The target is an archease domain-containing protein from Euryarchaeota. The site of interest combines a stretch of β-strands, offering exposed backbone and both acidic and hydrophobic side chains, with nearby helices and loops. The binder is a 120-residue nanobody.

Target sequence: MSFEERDHTADILMHIRADGPAGLFADAGHALMKIMYKGTAKPLQEITITAAGPTLDHLLHVFLSDLLFESEVRNLVFCEFEFIFGEGEVTAILRGEPFNPSVHGGGAEVKGISWHGLFIKSEQDGLTCDILFDV

Starting nanobody: DVQLVESGGGLVQAGGSLRLSCAASGFTFSSLVMYWGRQAPGKGREWVSGILSSGGITAYASSVKGRFTISRDNAKNTLYLQMNNLKPEDTALYYCAKDSTPPEYDLFYWGQGTQVTVSS

Folding the sequences together gives this model.
């Protein structure tokens, strides 16, 4: 017998710090892209997504889940993020380019974003959050 | 130092129009999403409108959609709110904000405000 199924790698916990909500969401988006892809991307294409939820924590989780989905379905690597926060929702503008295996290959498969321990904490001059990515 | 200075408020009859301005300094205005908010007498602050750094996408509270238009002039570091078909319930202190979310998320940096009073 010459093969075996192995457990996947341990999940990835990212610590995010930012001055405000837009920066926090952008840094979280960049963290996800850094797990999924290597190299850098150019902002050649743009898409818009909207996440809805009752709290900033919920908005972040939905945003990251949608970002993961859109990146995989469209085969796009995103490098720029802009956000408009509104009534119970956030609109995200995502900019990036098509996946190129020679530039962006070699990252990890992300299966989802965990709700476990996902809390945005207010500090004197900013926000922090721990995000657990299921790989 | 970050400064946001609102102007253009005043007394107006119902159905009338006003144009608010917000002069920004102390940060790179052209790189940030900007917002308008308001606070009616005896009430909490309310998100009104937001606009992308480029001006390409705008968003509005349901109570003002179709009547208010947010815009920006990045060369002048100035944010605007055109308010048409004003109603008495629009009476409030109006303020601009940077890098903020609606009041229910408790994260704001905003200006002093400009008073808008709509008479019936």
């Amino acid at each position: 017998m010459s093969f075996e199924e192995r457990d996947h790698t341990a999940d990835i916990l990212m610590h995010i710090r930012a001055d405000g909500p837009a920066g926090l969401f952008a840094d979280a988006g960049h963290a996800l892209m850094k797990i999924m892809y290597k190299g850098t991307a150019k902002p050649l294409q743009e898409i818009t997504i909207t996440a809805a939820g009752p709290t900033l924590d919920h908005l972040l989780h939905v945003f990251l889940s949608d970002l993961l989905f859109e990146s995989e379905v469209r085969n796009l690597v995103f490098c720029e993020f802009e956000f408009i926060f509104g009534e119970g929702e956030v609109t995200a503008i995502l900019r990036g380019e098509p996946f190129n295996p020679s530039v962006h290959g070699g990252g990890a498969e992300v299966k989802g974003i965990s709700w476990h321990g996902l809390f945005i904490k207010s500090e004197q001059d900013g926000l922090t959050c721990d995000i657990l990515f299921d790989v | 130092d970050v400064q946001l200075v609102e102007s253009g408020g005043g007394l107006v009859q119902a159905g009338g129009s006003l144009r608010l301005s917000c002069a920004a300094s102390g940060f790179t205005f052209s790189s940030l999403v900007m917002y308008w908010g308001r606070q009616a007498p005896g009430k909490g602050r309310e998100w009104v409108s937001g606009i992308l750094s480029s001006g390409g996408i705008t968003a509005y509270a349901s109570s003002v959609k179709g009547r208010f238009t947010i815009s920006r002039d990045n060369a002048k570091n100035t944010l605007y709110l055109q308010m048409n078909n004003l109603k008495p319930e629009d009476t409030a202190l109006y303020y601009c904000a940077k890098d903020s979310t609606p009041p229910e998320y408790d994260l704001f940096y905003w200006g002093q405000g400009t008073q808008v009073t709509v008479s019936s």

All structures and effects on binding here are computed rather than measured, so they may be mistaken. Numbering is sequential along each chain and follows no antibody scheme. Target residues are always labelled as such, and all others belong to the nanobody.

At the start, Tyr35 in CDR1 and framework Trp47 hydrogen-bond to the backbone of target Phe85. In CDR2, Ser53 hydrogen-bonds to target Glu82, while Leu52 and Ile57 rest against target Ile84 and Ile93. CDR3 reaches target Pro21, Leu56 and Leu127. Each variant is built on and compared with the reference, the best design so far.

## Variant 1: position 35

The replacement p.Tyr35Asp is predicted to impair binding severely, so the starting design remains the reference. Tyr35 reaches the backbone of target Phe85, whereas the variant cannot be placed reliably on the target. Aspartate is probably too short to make that hydrogen bond, and it may bring a charge to a spot shielded from water.

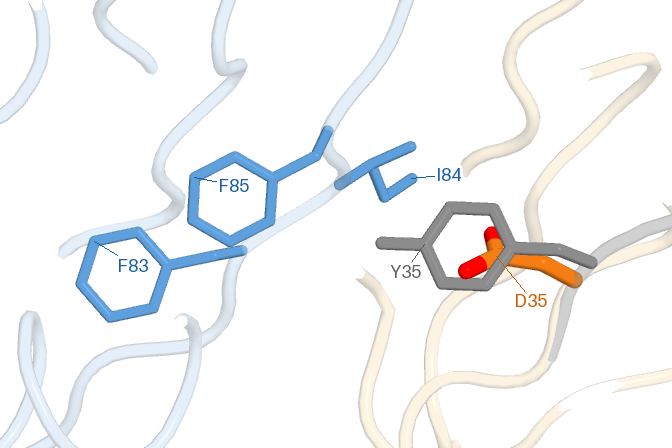
The p.Tyr35Asp replacement, with the old side chain in gray, the new one in orange, and target Phe83, Ile84 and Phe85 in blue. In every panel, a dashed line is a polar contact in that particular model; the discussion ignores those that don't recur across predictions.

## Variant 2: positions 33, 100 and 105

With p.Val33Ala/p.Ser100Tyr/p.Tyr105Leu, the design ranks higher and becomes the reference. In CDR3, Ser100 only grazes target Phe85, but Tyr100 lies against both it and target Pro21, contacts that Thr101 gives up. Leu105 trades the old tyrosine's contacts with target Thr55 and Leu56 for target Leu127, which Phe108 now meets too. In CDR1, Ala33 loses valine's packing against target Glu82 and Ile84. The new aromatic ring plausibly fills a hydrophobic patch, although the three contributions cannot be separated.

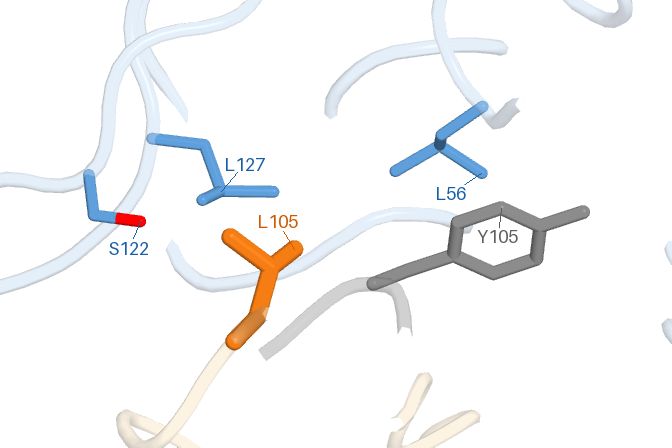
The p.Tyr105Leu replacement near target Leu56, Ser122 and Leu127, with the old binder overlaid on the new pose.

## Variant 3: positions 35, 57 and 59

The combination p.Tyr35Trp/p.Ile57His/p.Ala59Trp ranks far lower and is dropped. In the reference, Tyr35 bonds to target Phe85, Ile57 covers target Ile84 and Ile93, and Ala59 just reaches target Ile84. No dependable binding arrangement emerges for the variant. Two tryptophans may crowd the strand, and histidine is a more polar partner for the target's isoleucines.

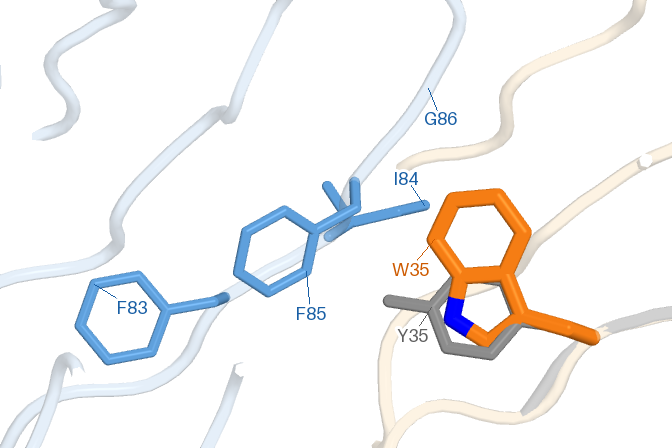
The p.Tyr35Trp replacement beside target Phe83 to Gly86, with the variant overlaid on the earlier design's pose.

## Variant 4: positions 52 and 106

The pair p.Leu52Ser/p.Asp106Asn is predicted to improve binding, and both replacements carry forward. Leu52 presses against target Glu82 and Ile93, while the smaller serine sits on target Ile84. Asp106 has no lasting contact, and asparagine merely brushes target Ser122. Nearby, Leu107 gains target Pro21 as Phe108 leaves target Leu127. A small polar residue may suit the neighborhood of the target's glutamate, but removing a charge from CDR3 could also matter.

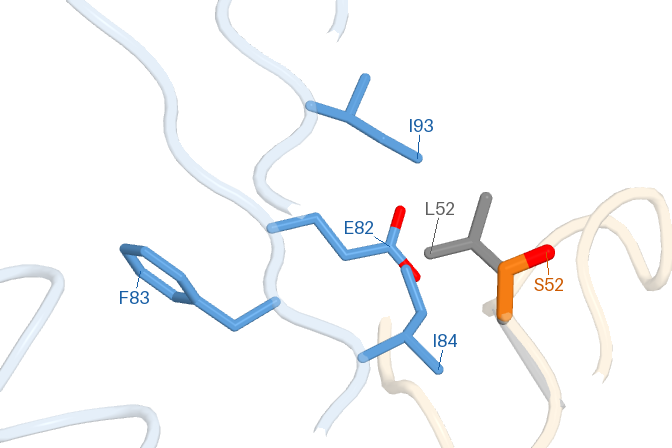
The p.Leu52Ser replacement with target Glu82, Phe83, Ile84 and Ile93.

## Variant 5: positions 32 and 100

Introducing p.Leu32Ile/p.Tyr100Ser is predicted to impair binding greatly, and the reference stands. Either residue at CDR1 position 32 only skims target Glu82. Tyr100, however, fits against target Pro21, Leu56 and Phe85, and serine retains just a faint touch on the last. Leu105 also loses target Leu127, and Leu107 loses target Pro21. The missing ring is the likelier cause, though it is not tested alone here.

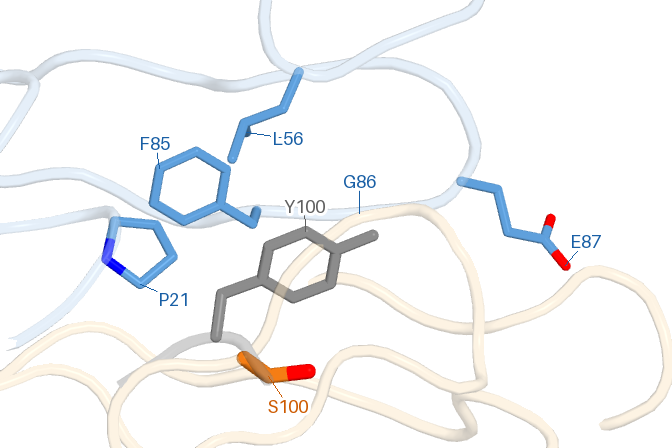
The p.Tyr100Ser replacement among target Pro21, Leu56 and Phe85.

## Variant 6: position 101

On its own, p.Thr101Leu ranks higher, giving a new reference. Neither threonine nor leucine holds a consistent target contact at this CDR3 position. Elsewhere, Trp47 recovers the hydrogen bond to the backbone of target Phe85 seen in the starting design. An indirect effect on loop shape or seating is possible, but the residue's own contacts do not explain the gain.

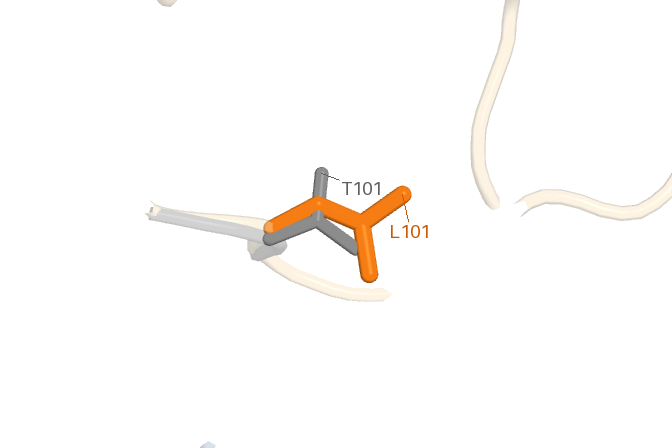
The p.Thr101Leu replacement, with no target residue near enough to be drawn.

## Variant 7: positions 99, 104 and 108

The CDR3 variant p.Asp99Thr/p.Glu104His/p.Phe108Tyr ranks much lower and is set aside. Asp99 lies against target Gly20 and Ala22 and hydrogen-bonds to the latter's backbone, while Glu104 has no stable partner and Phe108 only brushes target Gln124. The variant's placement is too uncertain to give new contacts. Aspartate often pairs well with exposed backbone amides at the start of a helix, so its loss is a reasonable suspect.

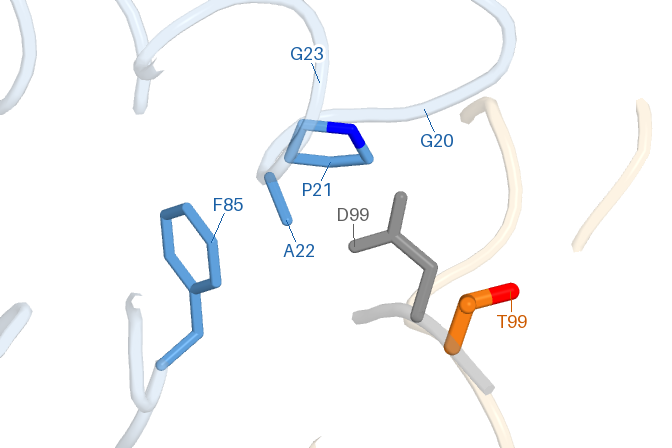
The p.Asp99Thr replacement beside target Gly20 to Gly23 and Phe85.

## Variant 8: positions 52 and 100

Restoring two starting residues, p.Ser52Leu/p.Tyr100Ser, is predicted to impair binding sharply, and neither is kept. Leu52 returns to target Glu82 and Ile93 in place of serine's contact with target Ile84. Ser100 scarcely reaches target Pro21 and leaves target Leu56 and Phe85. Also lost are a backbone hydrogen bond that Asn106 makes to target Ser122 in the reference, and the packing of Leu107 against target Pro21 and Leu127. As in variant 5, the pattern suggests that Tyr100 helps seat the rest of CDR3.

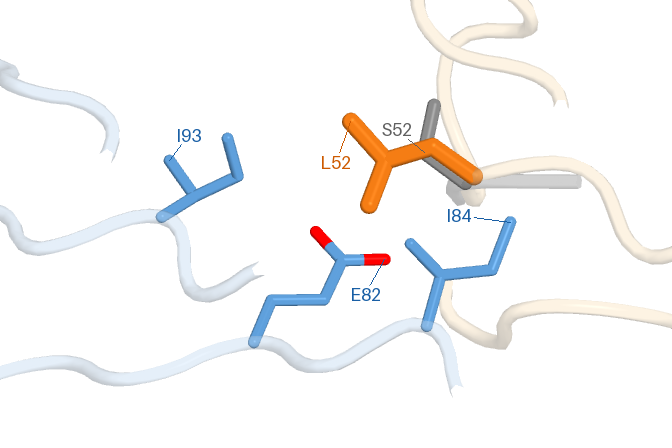
The p.Ser52Leu replacement with target Glu82, Ile84 and Ile93.

## Variant 9: position 51

The design carrying p.Ile51Arg ranks lower, leaving the reference unchanged. Neither side chain at this CDR2 position engages the target steadily, yet the bond from Asn106 to target Ser122 disappears. Direct contacts offer no explanation. This position usually faces into the nanobody fold, where a long, charged side chain could be disruptive.

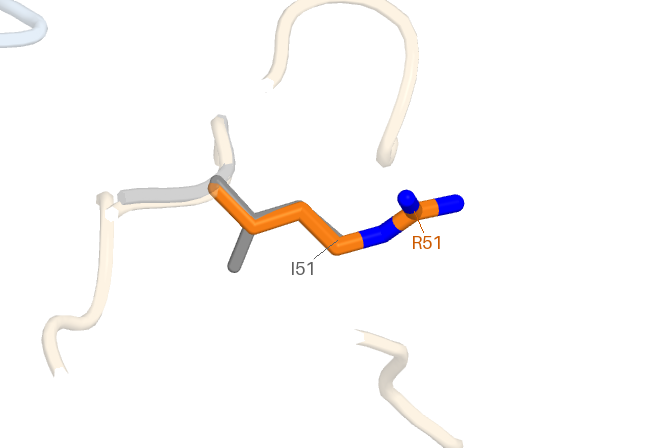
The p.Ile51Arg replacement, with no target residue within drawing distance.

## Variant 10: position 52

The single replacement p.Ser52Phe is predicted to impair binding and is not retained. Where serine meets only target Ile84, phenylalanine also spreads over target Glu82, Phe83, Thr91 and Ile93. Tyr35 adds packing against target Ile84, and framework Ser62 adds a hydrogen bond to target Glu87. More contact need not mean a better design: the ring may crowd the strand or screen the target's glutamate from water.

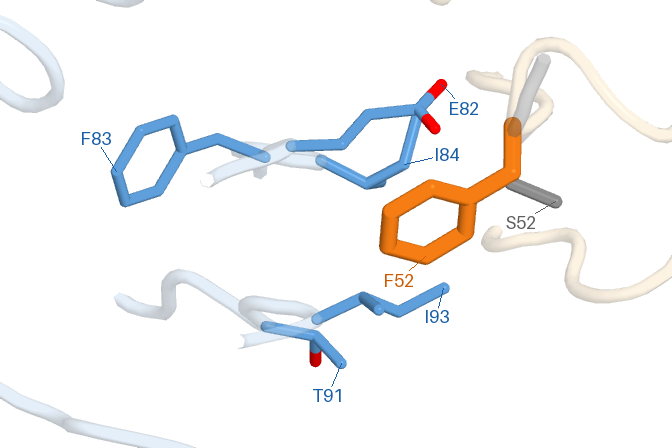
The p.Ser52Phe replacement with target Glu82, Phe83, Ile84, Thr91 and Ile93.

## Variant 11: positions 53 and 105

With p.Ser53Thr/p.Leu105Phe, the design ranks far lower, so the reference holds. Threonine preserves serine's hydrogen bonds to target Glu82 and adds packing there. Phe105 keeps target Leu127 and extends to target Leu56, Ile120 and Ser122. Meanwhile, Asn106 loses its bond to target Ser122, and Leu107 loses target Pro21. The extra bulk may displace these neighbors, though either replacement could be responsible.

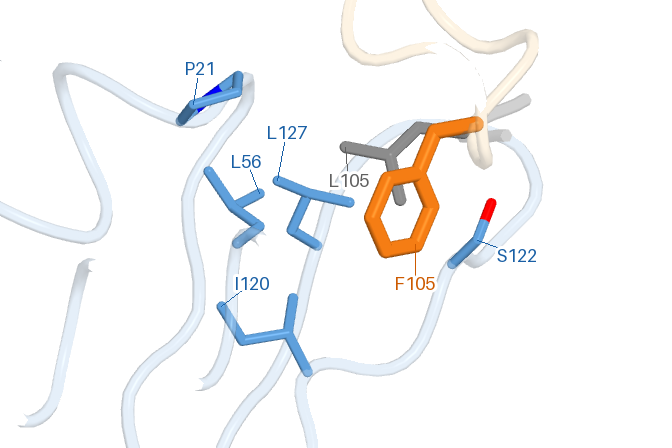
The p.Leu105Phe replacement among target Pro21, Leu56, Ile120, Ser122 and Leu127.

## Variant 12: positions 53 and 105

At the same sites, p.Ser53Asn/p.Leu105Tyr is predicted to impair binding markedly and is discarded. Asn53 gives up the hydrogen bonds to target Glu82, and position 105 moves from target Leu127 to target Leu56 and Ile120. The nanobody shifts, so Ser52 and Ser54 now bond to target Glu82, but Asp99 loses its hold on target Gly20 and the Ala22 backbone, and Trp47 no longer rests on target Phe85. The substitute bonds apparently do not make up for the original seating.

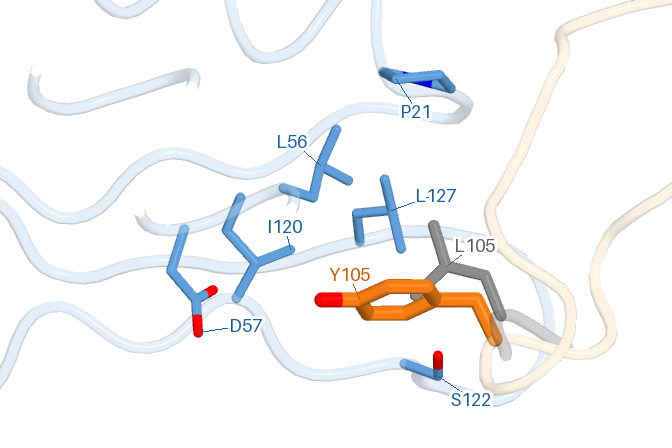
The p.Leu105Tyr replacement near target Leu56, Ile120, Ser122 and Leu127.

## Variant 13: positions 99 and 107

The pair p.Asp99Thr/p.Leu107Ala ranks much lower and goes no further. Thr99 lacks aspartate's bond to target Ala22 and only grazes target Pro21, while Ala107 loses leucine's contacts with target Pro21 and Leu127. Leu101 picks up target Pro21, but Tyr100 leaves both it and target Leu56, and Asn106 loses its hydrogen bond. Both replacements plausibly loosen CDR3, in unknown proportions.

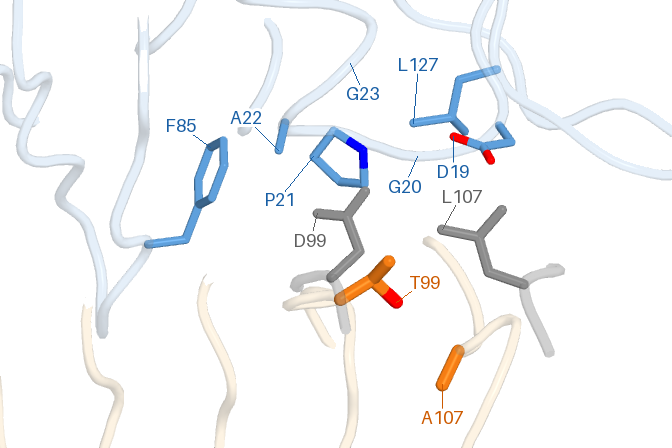
The p.Asp99Thr/p.Leu107Ala replacements with target Asp19 to Gly23, Phe85 and Leu127.

## Variant 14: position 100

By itself, p.Tyr100Pro is predicted to impair binding severely, so tyrosine stays. Proline still meets target Phe85 but not target Pro21 or Leu56. Although Leu105 gains target Leu56, Asp99 loses its bond to target Ala22, and Trp47 its packing against target Phe85. This isolates position 100 as important, though proline may act by constraining the backbone as well as by removing the aromatic ring.

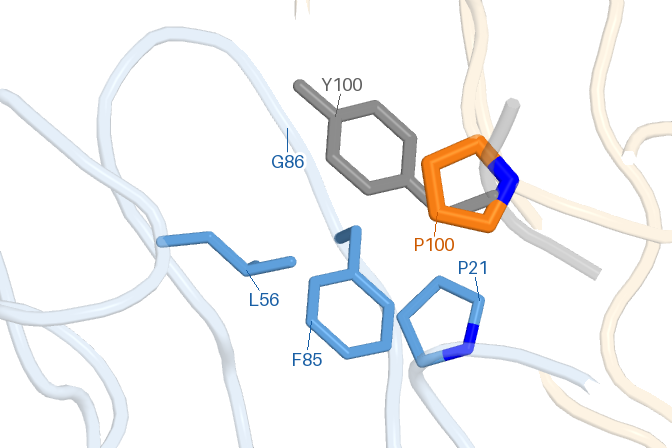
The p.Tyr100Pro replacement beside target Pro21, Leu56, Phe85 and Gly86.

## Variant 15: positions 53 and 57

In CDR2, p.Ser53Gln/p.Ile57Leu ranks far lower and is not adopted. Glutamine touches target Glu82 without serine's hydrogen bonds, while Leu57 keeps target Ile84 and Ile93 and adds target Thr91 and Ala92. The nanobody repositions: Ser52 and Ser54 bond to target Glu82, and Trp47 loses both its bond and its packing at target Phe85. The resemblance to variant 12 suggests that a longer side chain at position 53 pushes the interface out of alignment.

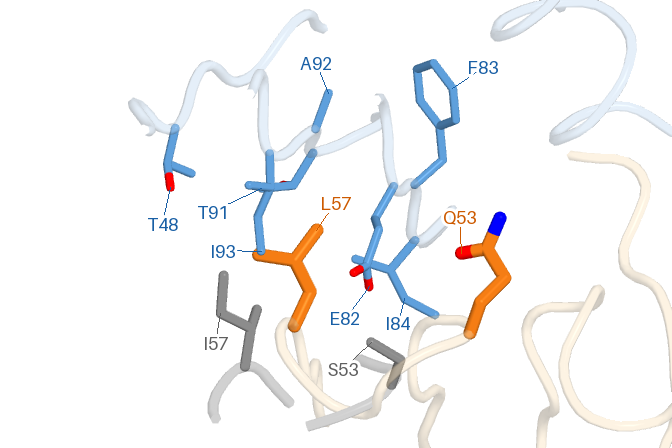
The p.Ser53Gln/p.Ile57Leu replacements with target Glu82, Ile84, Thr91, Ala92 and Ile93.

## The resulting design

The best design overall is variant 6, which carries p.Val33Ala/p.Leu52Ser/p.Ser100Tyr/p.Thr101Leu/p.Tyr105Leu/p.Asp106Asn. It ranks far higher than the starting nanobody, and its interface is predicted with confidence.

Final sequence: DVQLVESGGGLVQAGGSLRLSCAASGFTFSSLAMYWGRQAPGKGREWVSGISSSGGITAYASSVKGRFTISRDNAKNTLYLQMNNLKPEDTALYYCAKDYLPPELNLFYWGQGTQVTVSS

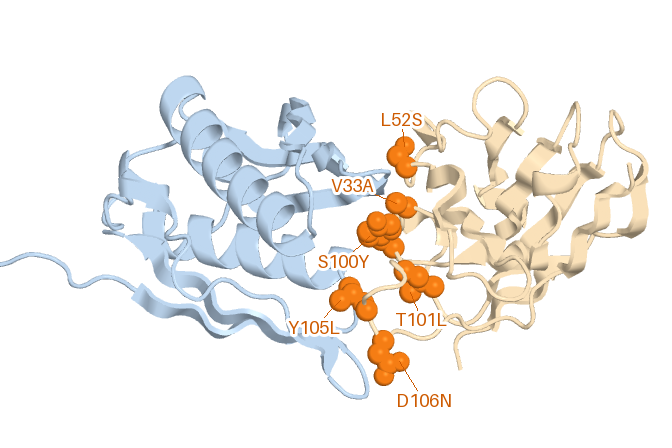
The whole final complex, with the target in pale blue, the binder in pale orange, and side chains that differ from the start as orange spheres.

Along the target's strands, the predictions favor hydrogen bonds flanked by hydrophobic packing. Aromatic Tyr35 and Trp47 bond to the backbone of target Phe85, small Ser53 bonds to target Glu82, and Ser62 makes a backbone hydrogen bond to target Glu87. Aliphatic Ile57 covers target Ile84 and Ile93, beside a small residue at position 52.

In CDR3, they favor aspartate at 99 for the backbone of target Ala22, and a tyrosine ring at 100 spanning target Pro21, Leu56 and Phe85. Leucines at 105 and 107 cover target Leu127, with Asn106 between them making a backbone bond to target Ser122. Leucine is preferred to threonine at 101 despite having no steady contact.

The predictions disfavor aspartate at 35, arginine at 51, phenylalanine at 52 and proline at 100. Combined replacements also argue, less directly, against enlarging Ser53 or Leu105, replacing Asp99, or shrinking Tyr100 or Leu107. Overall, they favor keeping the backbone hydrogen bonds and CDR3 packing intact over adding bulk to touch more of the target.